# Interface replacements in a minibinder against a LysR-type helix-turn-helix protein

The target is an HTH lysR-type domain-containing protein from Clostridia, or possibly one domain of it.

Target sequence: MYNLKYKIWLDNDGKVFGQGPYELLVRVKEKGSLSEAAKSMDMSYNKAFNLIKNIEGRLGFSLIKSKTGGVGGGFSLLTDDAENLLQTYAKFYKECEEALNNIFNKYFT

Starting binder sequence: SEEEEERQRREDEALERFLVRLARKLKKKIRETSDEEEKARLKYEYDSTMFHLFDLRAHMREVREEREEREAAQ

Predicted structure:
Amino acid sequence: MYNLKYKIWLDNDGKVFGQGPYELLVRVKEKGSLSEAAKSMDMSYNKAFNLIKNIEGRLGFSLIKSKTGGVGGGFSLLTDDAENLLQTYAKFYKECEEALNNIFNKYFT
Amino acid sequence: SEEEEERQRREDEALERFLVRLARKLKKKIRETSDEEEKARLKYEYDSTMFHLFDLRAHMREVREEREEREAAQ
């Protein structure tokens, strides 16, 4: 039997956002630190930093807040724009996944 | 590997130097700018740069401490 494999990303004259950047930002939110997020993904700090800066440049808005806030339950490192992007992308990806699986099952099961 | 660790250390140090230079440049521009909107934008960039610099330094300190602990255990 076949397994369905695919990659999905947002593009505007080159890749802007996808699963890799999505996962990194989720971990930044969870851990409160770019360093810890990168470490958890086996990614060098330099790669994580450059990935974030490249995406911010292509999106035209900041993803990480400019202030060193407290690390704890009341505060997030992500900007409101980044939070909205994550929520929208997660919903988008899930709907794509469901649609692709339905089409796959229609033709290959 | 030790080669990969050394390369990452050199990259981190280079990024630190870049962020320090950027912070100083932004601080100078803030002093020289009279337009309030542009000054606010520059202050935002400065704060973001300082955040990343502090985060990077915490990372570099942790890496250094882990290496020292590993070497002391051998």
């Amino acid at each position: 039997m076949y397994n369905l494999k695919y990659k999905i990303w947002l593009d505007n004259d080159g890749k802007v956002f996808g699963q890799g950047p999505y996962e990194l930002l989720v971990r930044v939110k969870e851990k409160g630190s770019l360093s810890e997020a990168a470490k958890s993904m086996d990614m060098s700090y330099n790669k994580a930093f450059n990935l974030i800066k490249n995406i911010e440049g292509r999106l035209g808005f900041s993803l990480i807040k400019s202030k060193t806030g407290g690390v704890g339950g009341g505060f997030s490192l992500l900007t409101d724009d980044a939070e909205n992007l994550l929520q929208t992308y997660a919903k988008f990806y899930k709907e794509c996944e469901e649609a692709l699986n339905n089409i796959f099952n229609k033709y290959f099961t | 590997s030790e080669e990969e660790e050394e390369r990452q250390r050199r990259e981190d140090e280079a990024l630190e130097r870049f962020l320090v230079r950027l912070a100083r440049k932004l601080k100078k521009k803030i002093r020289e700018t009279s337009d309030e909107e542009e000054k606010a934008r520059l202050k935002y960039e400065y704060d973001s740069t300082m955040f990343h610099l502090f985060d990077l330094r915490a990372h570099m300190r942790e890496v250094r401490e882990e290496r020292e602990e590993r070497e002391a255990a051998q």

Every structure and binding effect described here is a computational prediction, not a measurement.

## 1. Leucine 56 to glutamine

Binder Leu56, on helix 2, rests against target Tyr45. The variant with glutamine here is predicted to bind far worse, and the starting sequence remains the working design. The candidate cannot be placed reliably on the target, so its contacts are unknown. A polar amide probably covers the tyrosine ring poorly compared with leucine.

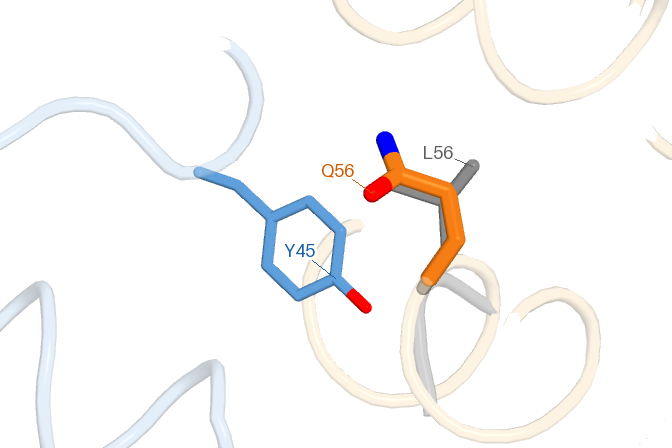
Leucine 56 to glutamine beside target Tyr45, overlaid on the earlier design's pose, with the old side chain gray, the new one orange and the target blue. The close-ups each come from a single predicted structure, whose polar contacts are dashed; the discussion ignores those that don't recur across predictions.

## 2. Leucine 56 to glutamate

The same leucine, next to target Tyr45, now becomes glutamate. This binder is computed to bind far more weakly than the working design and is dropped. Again no dependable bound structure emerges. Burying a charge is costly, and both replacements suggest that this position needs a nonpolar side chain.

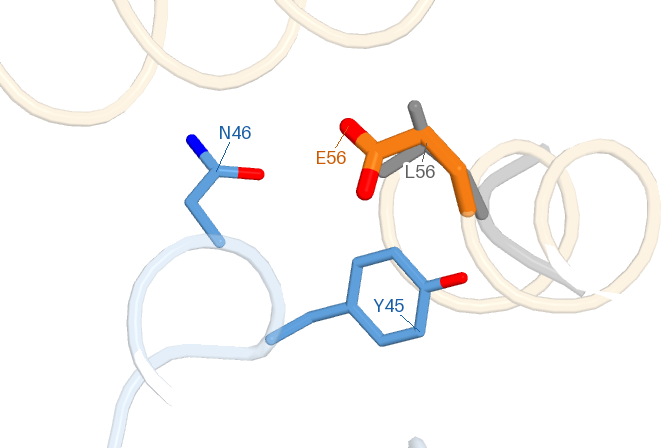
Leucine 56 to glutamate, with target Tyr45 and Asn46.

## 3. Aspartate 47 to threonine

Binder Asp47, on helix 2, only grazes target Ser66. With threonine present, the binder's hold is expected to stay about the same, and aspartate is retained. Thr47 lies against target Ser66 and Thr68, while binder Phe51 reaches target Lys67 and binder His52 reaches target Ile64. These added contacts bring no evident benefit.

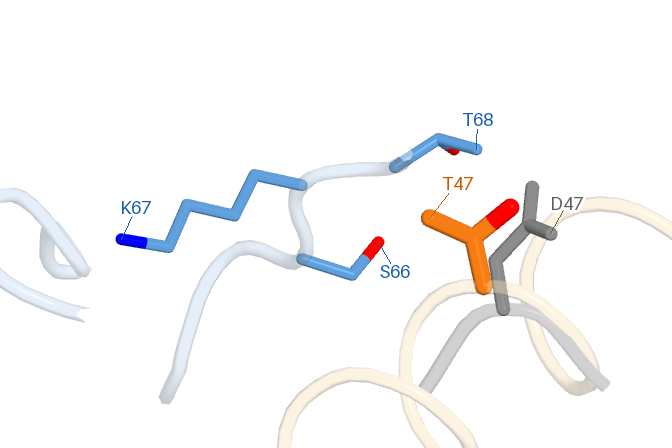
Aspartate 47 to threonine, with target Ser66, Lys67 and Thr68.

## 4. Glutamate 11 to asparagine

Binder Glu11, on helix 1, contacts target Asn46. With asparagine in its place, predicted binding falls, so glutamate stays. The candidate's placement is too uncertain to assign contacts. Asparagine is both shorter and uncharged, and this result alone cannot say which difference matters.

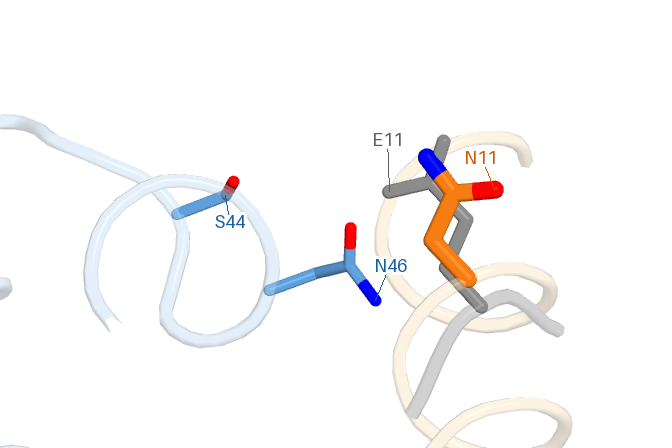
Glutamate 11 to asparagine, with target Ser44 and Asn46.

## 5. Histidine 52 to phenylalanine

Binder His52, on helix 2, sits against target Phe49. For the phenylalanine variant, modelled binding is far better, and it becomes the working design. Phe52 keeps that contact and adds target Leu34, Lys53 and Ile64. This patch is largely nonpolar, so the gain may come from removing a polar imidazole that is poorly suited to it, from the broader contact, or from both.

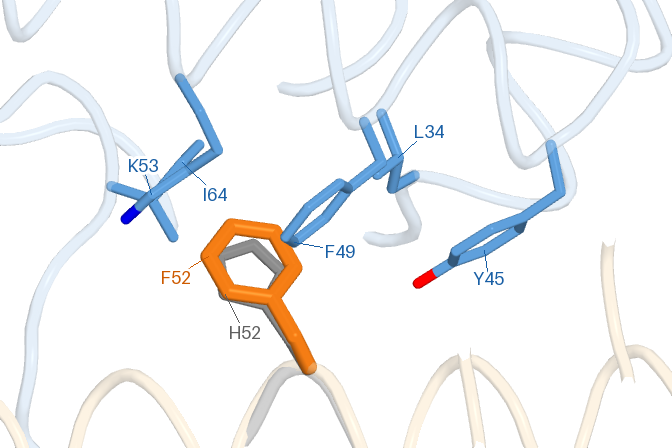
Histidine 52 to phenylalanine, with target Leu34, Tyr45, Phe49, Lys53 and Ile64.

## 6. Glutamate 11 to tyrosine and serine 48 to histidine

Binder Glu11 contacts target Asn46, and binder Ser48, on helix 2, brushes target Lys53 and Ser66. With both replaced, the candidate is predicted to bind far more weakly than the working design and is set aside.

Tyr11 still meets target Asn46. His48 hydrogen-bonds to target Lys53, Glu56 and the backbone of Ile64, while binder Tyr44 loses target Ser62. The new bonds do not explain the decline, and neither replacement can be blamed alone.

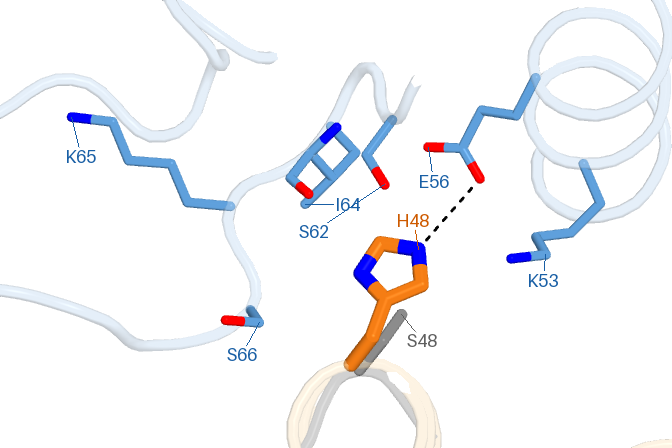
Serine 48 to histidine, with target Lys53, Glu56, Ser62, Ile64 and Ser66.

## 7. Histidine 59 to phenylalanine

Binder His59, on helix 2, hydrogen-bonds to target Ser35 and leans on Tyr45. Provided phenylalanine is present, the binder's hold is expected to tighten, and this replacement joins the working design.

Phe59 gives up the hydrogen bond but covers target Ser35, Ala38, Lys39, Ser44 and Tyr45. On helix 1, binder Glu11 and Asp12 gain hydrogen bonds to target Ser44 and the Tyr45 backbone, respectively, although binder Leu19, Tyr44 and Asp47 lose contacts. Wider coverage around the target tyrosine plausibly outweighs these losses.

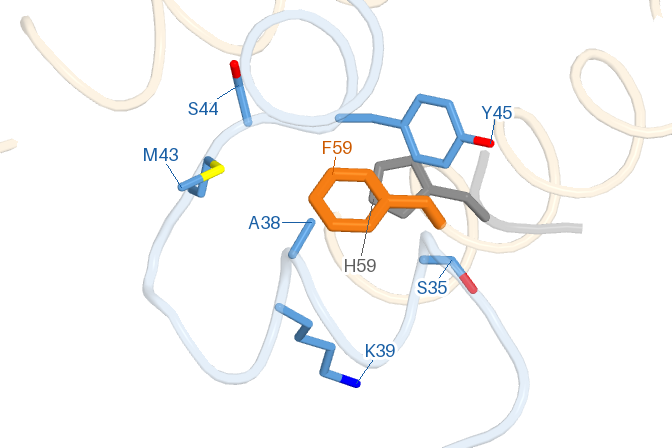
Histidine 59 to phenylalanine, with target Ser35, Ala38, Lys39, Ser44 and Tyr45.

## 8. Phenylalanine 52 to serine

Binder Phe52 lies among target Leu34, Phe49, Lys53 and Ile64. With serine in place, computed binding stays roughly level, and the working design keeps phenylalanine.

Ser52 makes only glancing contact with target Tyr45 and Phe49, and binder Phe51 shifts from target Leu77 to Gly74 and Phe75. A large ring at position 52 thus appears dispensable here. The earlier gain may owe much to removing histidine, or binder Phe51 and Phe59 may now compensate.

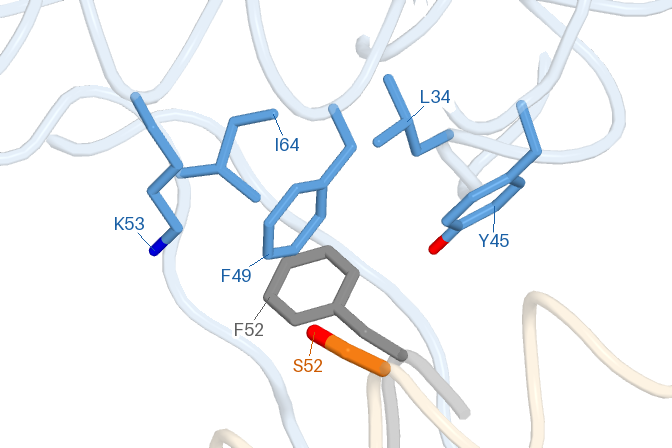
Phenylalanine 52 to serine, with target Leu34, Tyr45, Phe49, Lys53 and Ile64.

## 9. Aspartate 12 to asparagine

Binder Asp12, on helix 1, hydrogen-bonds to the backbone of target Tyr45 and Asn46. The asparagine variant is predicted to bind much the same and is not adopted. Asn12 retains only the bond to Asn46, and binder Glu11 loses its bond to target Ser44. A neutral amide can also accept a backbone hydrogen bond, which may make the charge unnecessary.

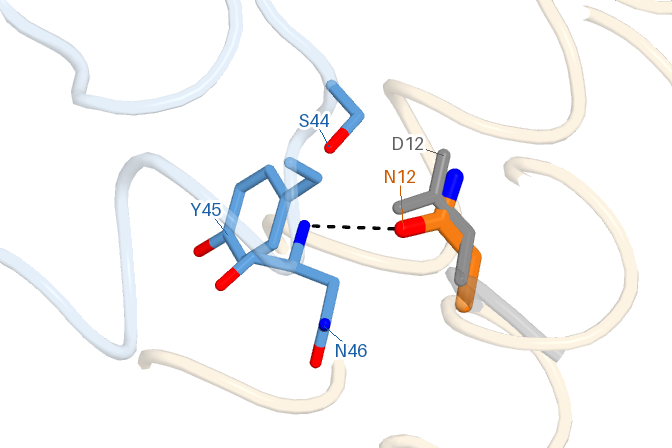
Aspartate 12 to asparagine, with target Ser44, Tyr45 and Asn46.

## 10. Serine 48 to methionine and phenylalanine 51 to histidine

On helix 2, binder Ser48 lightly contacts target Lys53 and Ser66, and binder Phe51 rests on target Ser66 and Leu77. The candidate with both replacements is computed to bind more strongly than the working design, and both are carried forward.

Met48 lies along target Lys65 and Ser66, while His51 hydrogen-bonds to target Ser66 and Ser76. Methionine plausibly fills space that serine leaves open, and imidazole suits the target's hydroxyl groups, but their contributions cannot be separated.

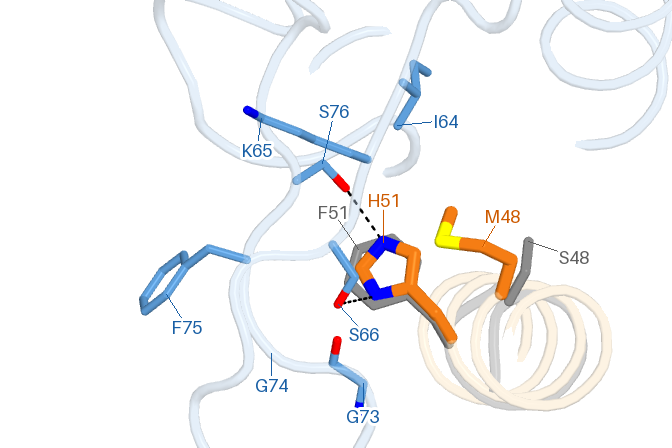
Serine 48 to methionine and phenylalanine 51 to histidine, with target Lys65, Ser66 and Ser76.

## 11. Glutamine 8 to tyrosine and phenylalanine 59 to glutamine

Binder Gln8, on helix 1, touches target Ser44, and binder Phe59 spans target Ser35, Ala38, Lys39, Ser44 and Tyr45. With both replacements present, the hold is expected to loosen, and neither is kept.

Tyr8 still touches target Ser44, whereas Gln59 reaches only target Ser35 and Tyr45. The smaller footprint at position 59 is a likely cause, although the tyrosine may also contribute.

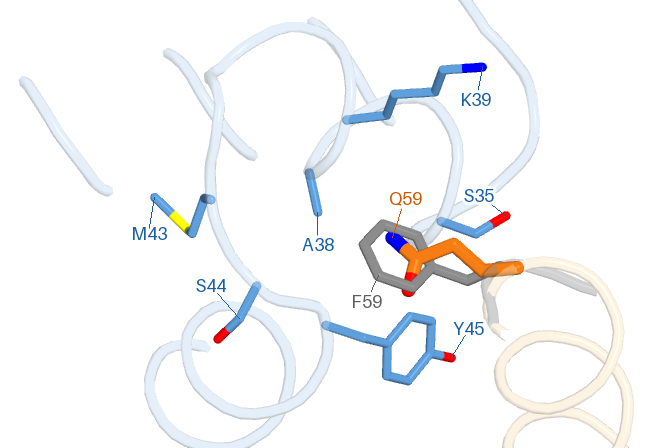
Phenylalanine 59 to glutamine, with target Ser35, Ala38, Lys39, Ser44 and Tyr45.

## 12. Glutamine 8 to asparagine

Binder Gln8, beside target Ser44, is now replaced alone. With asparagine in place, predicted binding stays about level, and glutamine remains. Asn8 preserves the contact, suggesting that a shorter amide serves equally well at this edge of the interface.

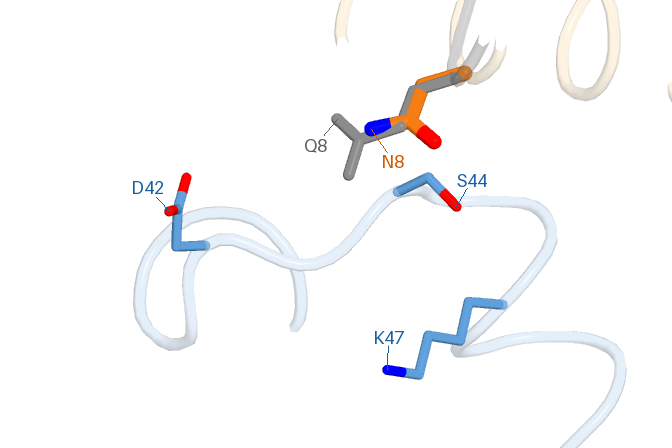
Glutamine 8 to asparagine, with target Asp42, Ser44 and Lys47.

## 13. Glutamate 11 to glutamine and leucine 15 to isoleucine

On helix 1, binder Glu11 meets target Asn46, and binder Leu15 nestles against target Tyr45, Asn46 and Phe49. For the variant with both replacements, modelled binding is worse, so the working design stands.

Gln11 keeps its contact, but Ile15 loses target Tyr45, while binder Leu19 regains target Phe49. Isoleucine branches closer to the backbone and may fit the aromatic surface less well, though this pair alone does not isolate the cause.

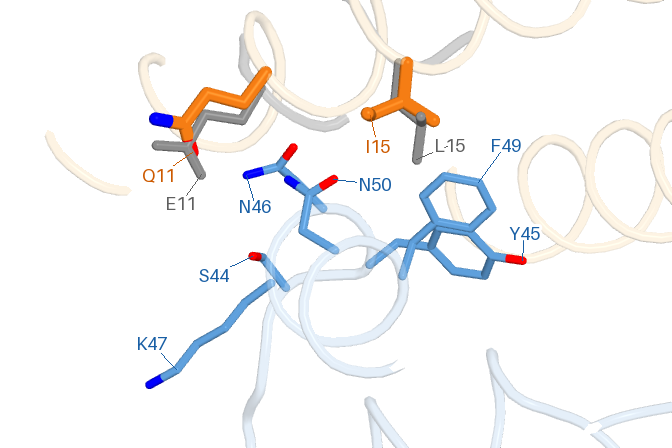
Glutamate 11 to glutamine and leucine 15 to isoleucine, with target Tyr45, Asn46 and Phe49.

## 14. Glutamine 8 to leucine and aspartate 12 to histidine

Binder Gln8 contacts target Ser44, and binder Asp12 bonds to the backbone of target Tyr45 and Asn46. With both changed, the binder is predicted to bind far more weakly than the working design and is discarded.

Leu8 scarcely reaches target Ser44, and His12 keeps only the backbone bond to target Tyr45. Binder Glu11 and Leu15 lose target Asn46, and binder His51 loses its hydrogen bond to target Ser66. The pair may unsettle how the binder sits, but the share of each replacement is unknown.

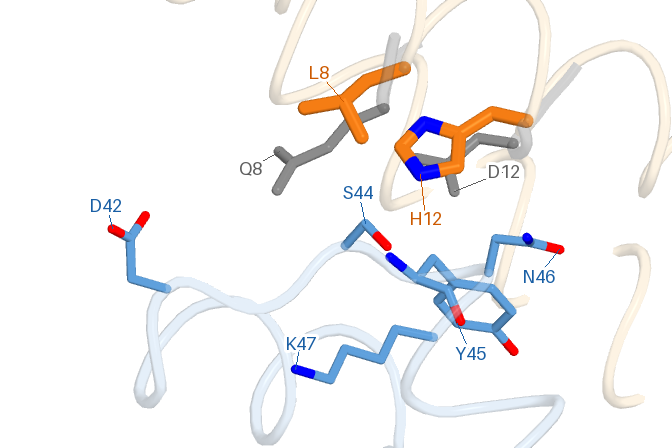
Glutamine 8 to leucine and aspartate 12 to histidine, with target Ser44, Tyr45 and Asn46.

## 15. Glutamate 11 to glutamine

Binder Glu11, against target Asn46, becomes glutamine with Leu15 left intact. The binder's hold is expected to remain about as firm, and glutamate is retained. Gln11 maintains the contact, and binder His51 additionally touches target Gly74.

This points to isoleucine as the likely liability in candidate 13. Compared with asparagine in candidate 4, tested on an earlier design, it also suggests that length matters more than charge at position 11.

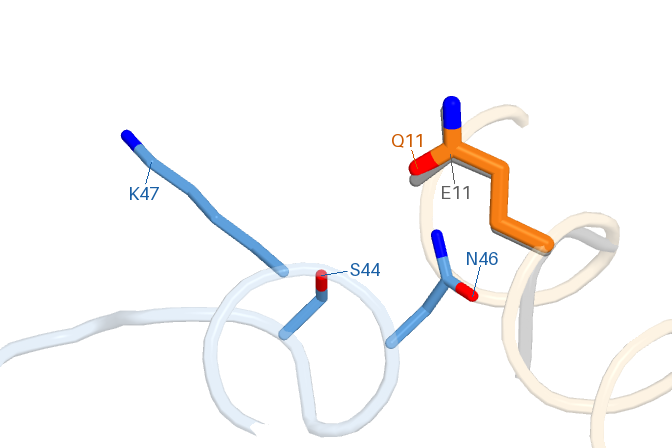
Glutamate 11 to glutamine, with target Ser44, Asn46 and Lys47.

## 16. Glutamine 8 to aspartate and aspartate 12 to glutamate

Binder Gln8 adjoins target Ser44, while binder Asp12 engages the backbone of target Tyr45 and Asn46. With both replacements in place, computed binding is essentially level, and neither is adopted. Asp8 still meets target Ser44, and Glu12 bonds to the backbone of target Tyr45 only. Keeping an oxygen acceptor on this stretch of backbone may be sufficient.

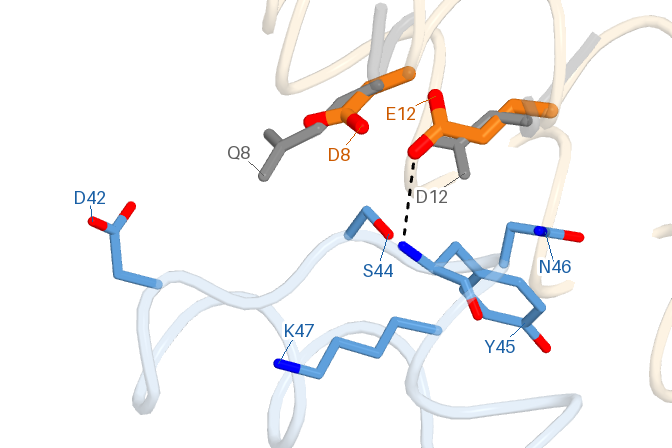
Glutamine 8 to aspartate and aspartate 12 to glutamate, with target Ser44, Tyr45 and Asn46.

## 17. Phenylalanine 54 to glutamine

Binder Phe54, on helix 2, rests on Gly73 in a target loop. The glutamine variant shows little difference in predicted binding, so phenylalanine stays. Gln54 touches target Gly72 and hydrogen-bonds to the Gly73 backbone, apparently an even exchange of nonpolar for polar contact.

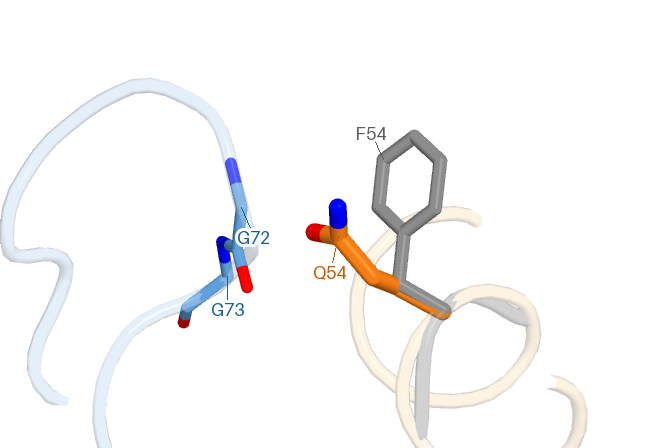
Phenylalanine 54 to glutamine, with target Gly72 and Gly73.

## Final design and the target's preferences

The best design is candidate 10, which is predicted to bind far better than the start, with a confidently modelled interface. It carries serine 48 to methionine, phenylalanine 51 to histidine, histidine 52 to phenylalanine and histidine 59 to phenylalanine.

Final binder sequence: SEEEEERQRREDEALERFLVRLARKLKKKIRETSDEEEKARLKYEYDMTMHFLFDLRAFMREVREEREEREAAQ

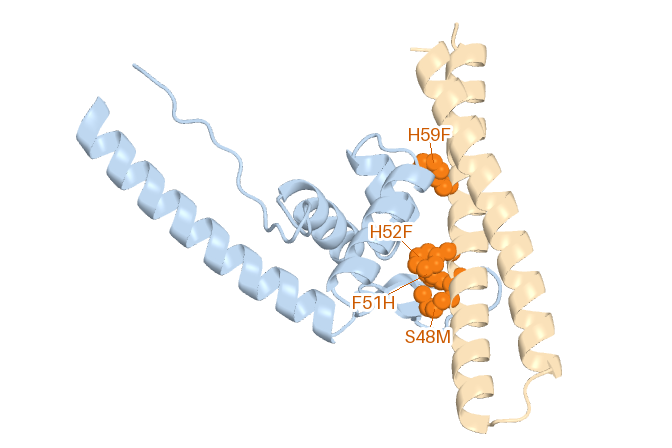
The final complex, with the target pale blue, the binder pale orange and the side chains that differ from the start as orange spheres.

The predictions favor nonpolar cover around target Tyr45, supplied by binder Leu15, Leu56 and Phe59. At binder position 52, facing target Phe49, they strongly prefer phenylalanine to histidine, although serine is tolerated in a design containing Phe59. Near target Lys65, Ser66 and Ser76, they favor binder Met48 and His51 together, a flexible nonpolar chain beside a hydrogen-bonding ring.

On helix 1, they accept glutamate or glutamine at position 11, an acid or amide at position 8, and an acid or amide that reaches the target backbone at position 12. Binder Asp55 hydrogen-bonds to target Ser35 and Tyr45, and binder Glu62 and Glu66 form salt bridges with target Lys39, but their importance is untested.

The predictions argue against glutamine or glutamate at binder position 56, asparagine at 11 and, probably, isoleucine at 15. They also disfavor the binder pairs Tyr11 with His48, Tyr8 with Gln59, and Leu8 with His12, without showing which member of each is responsible.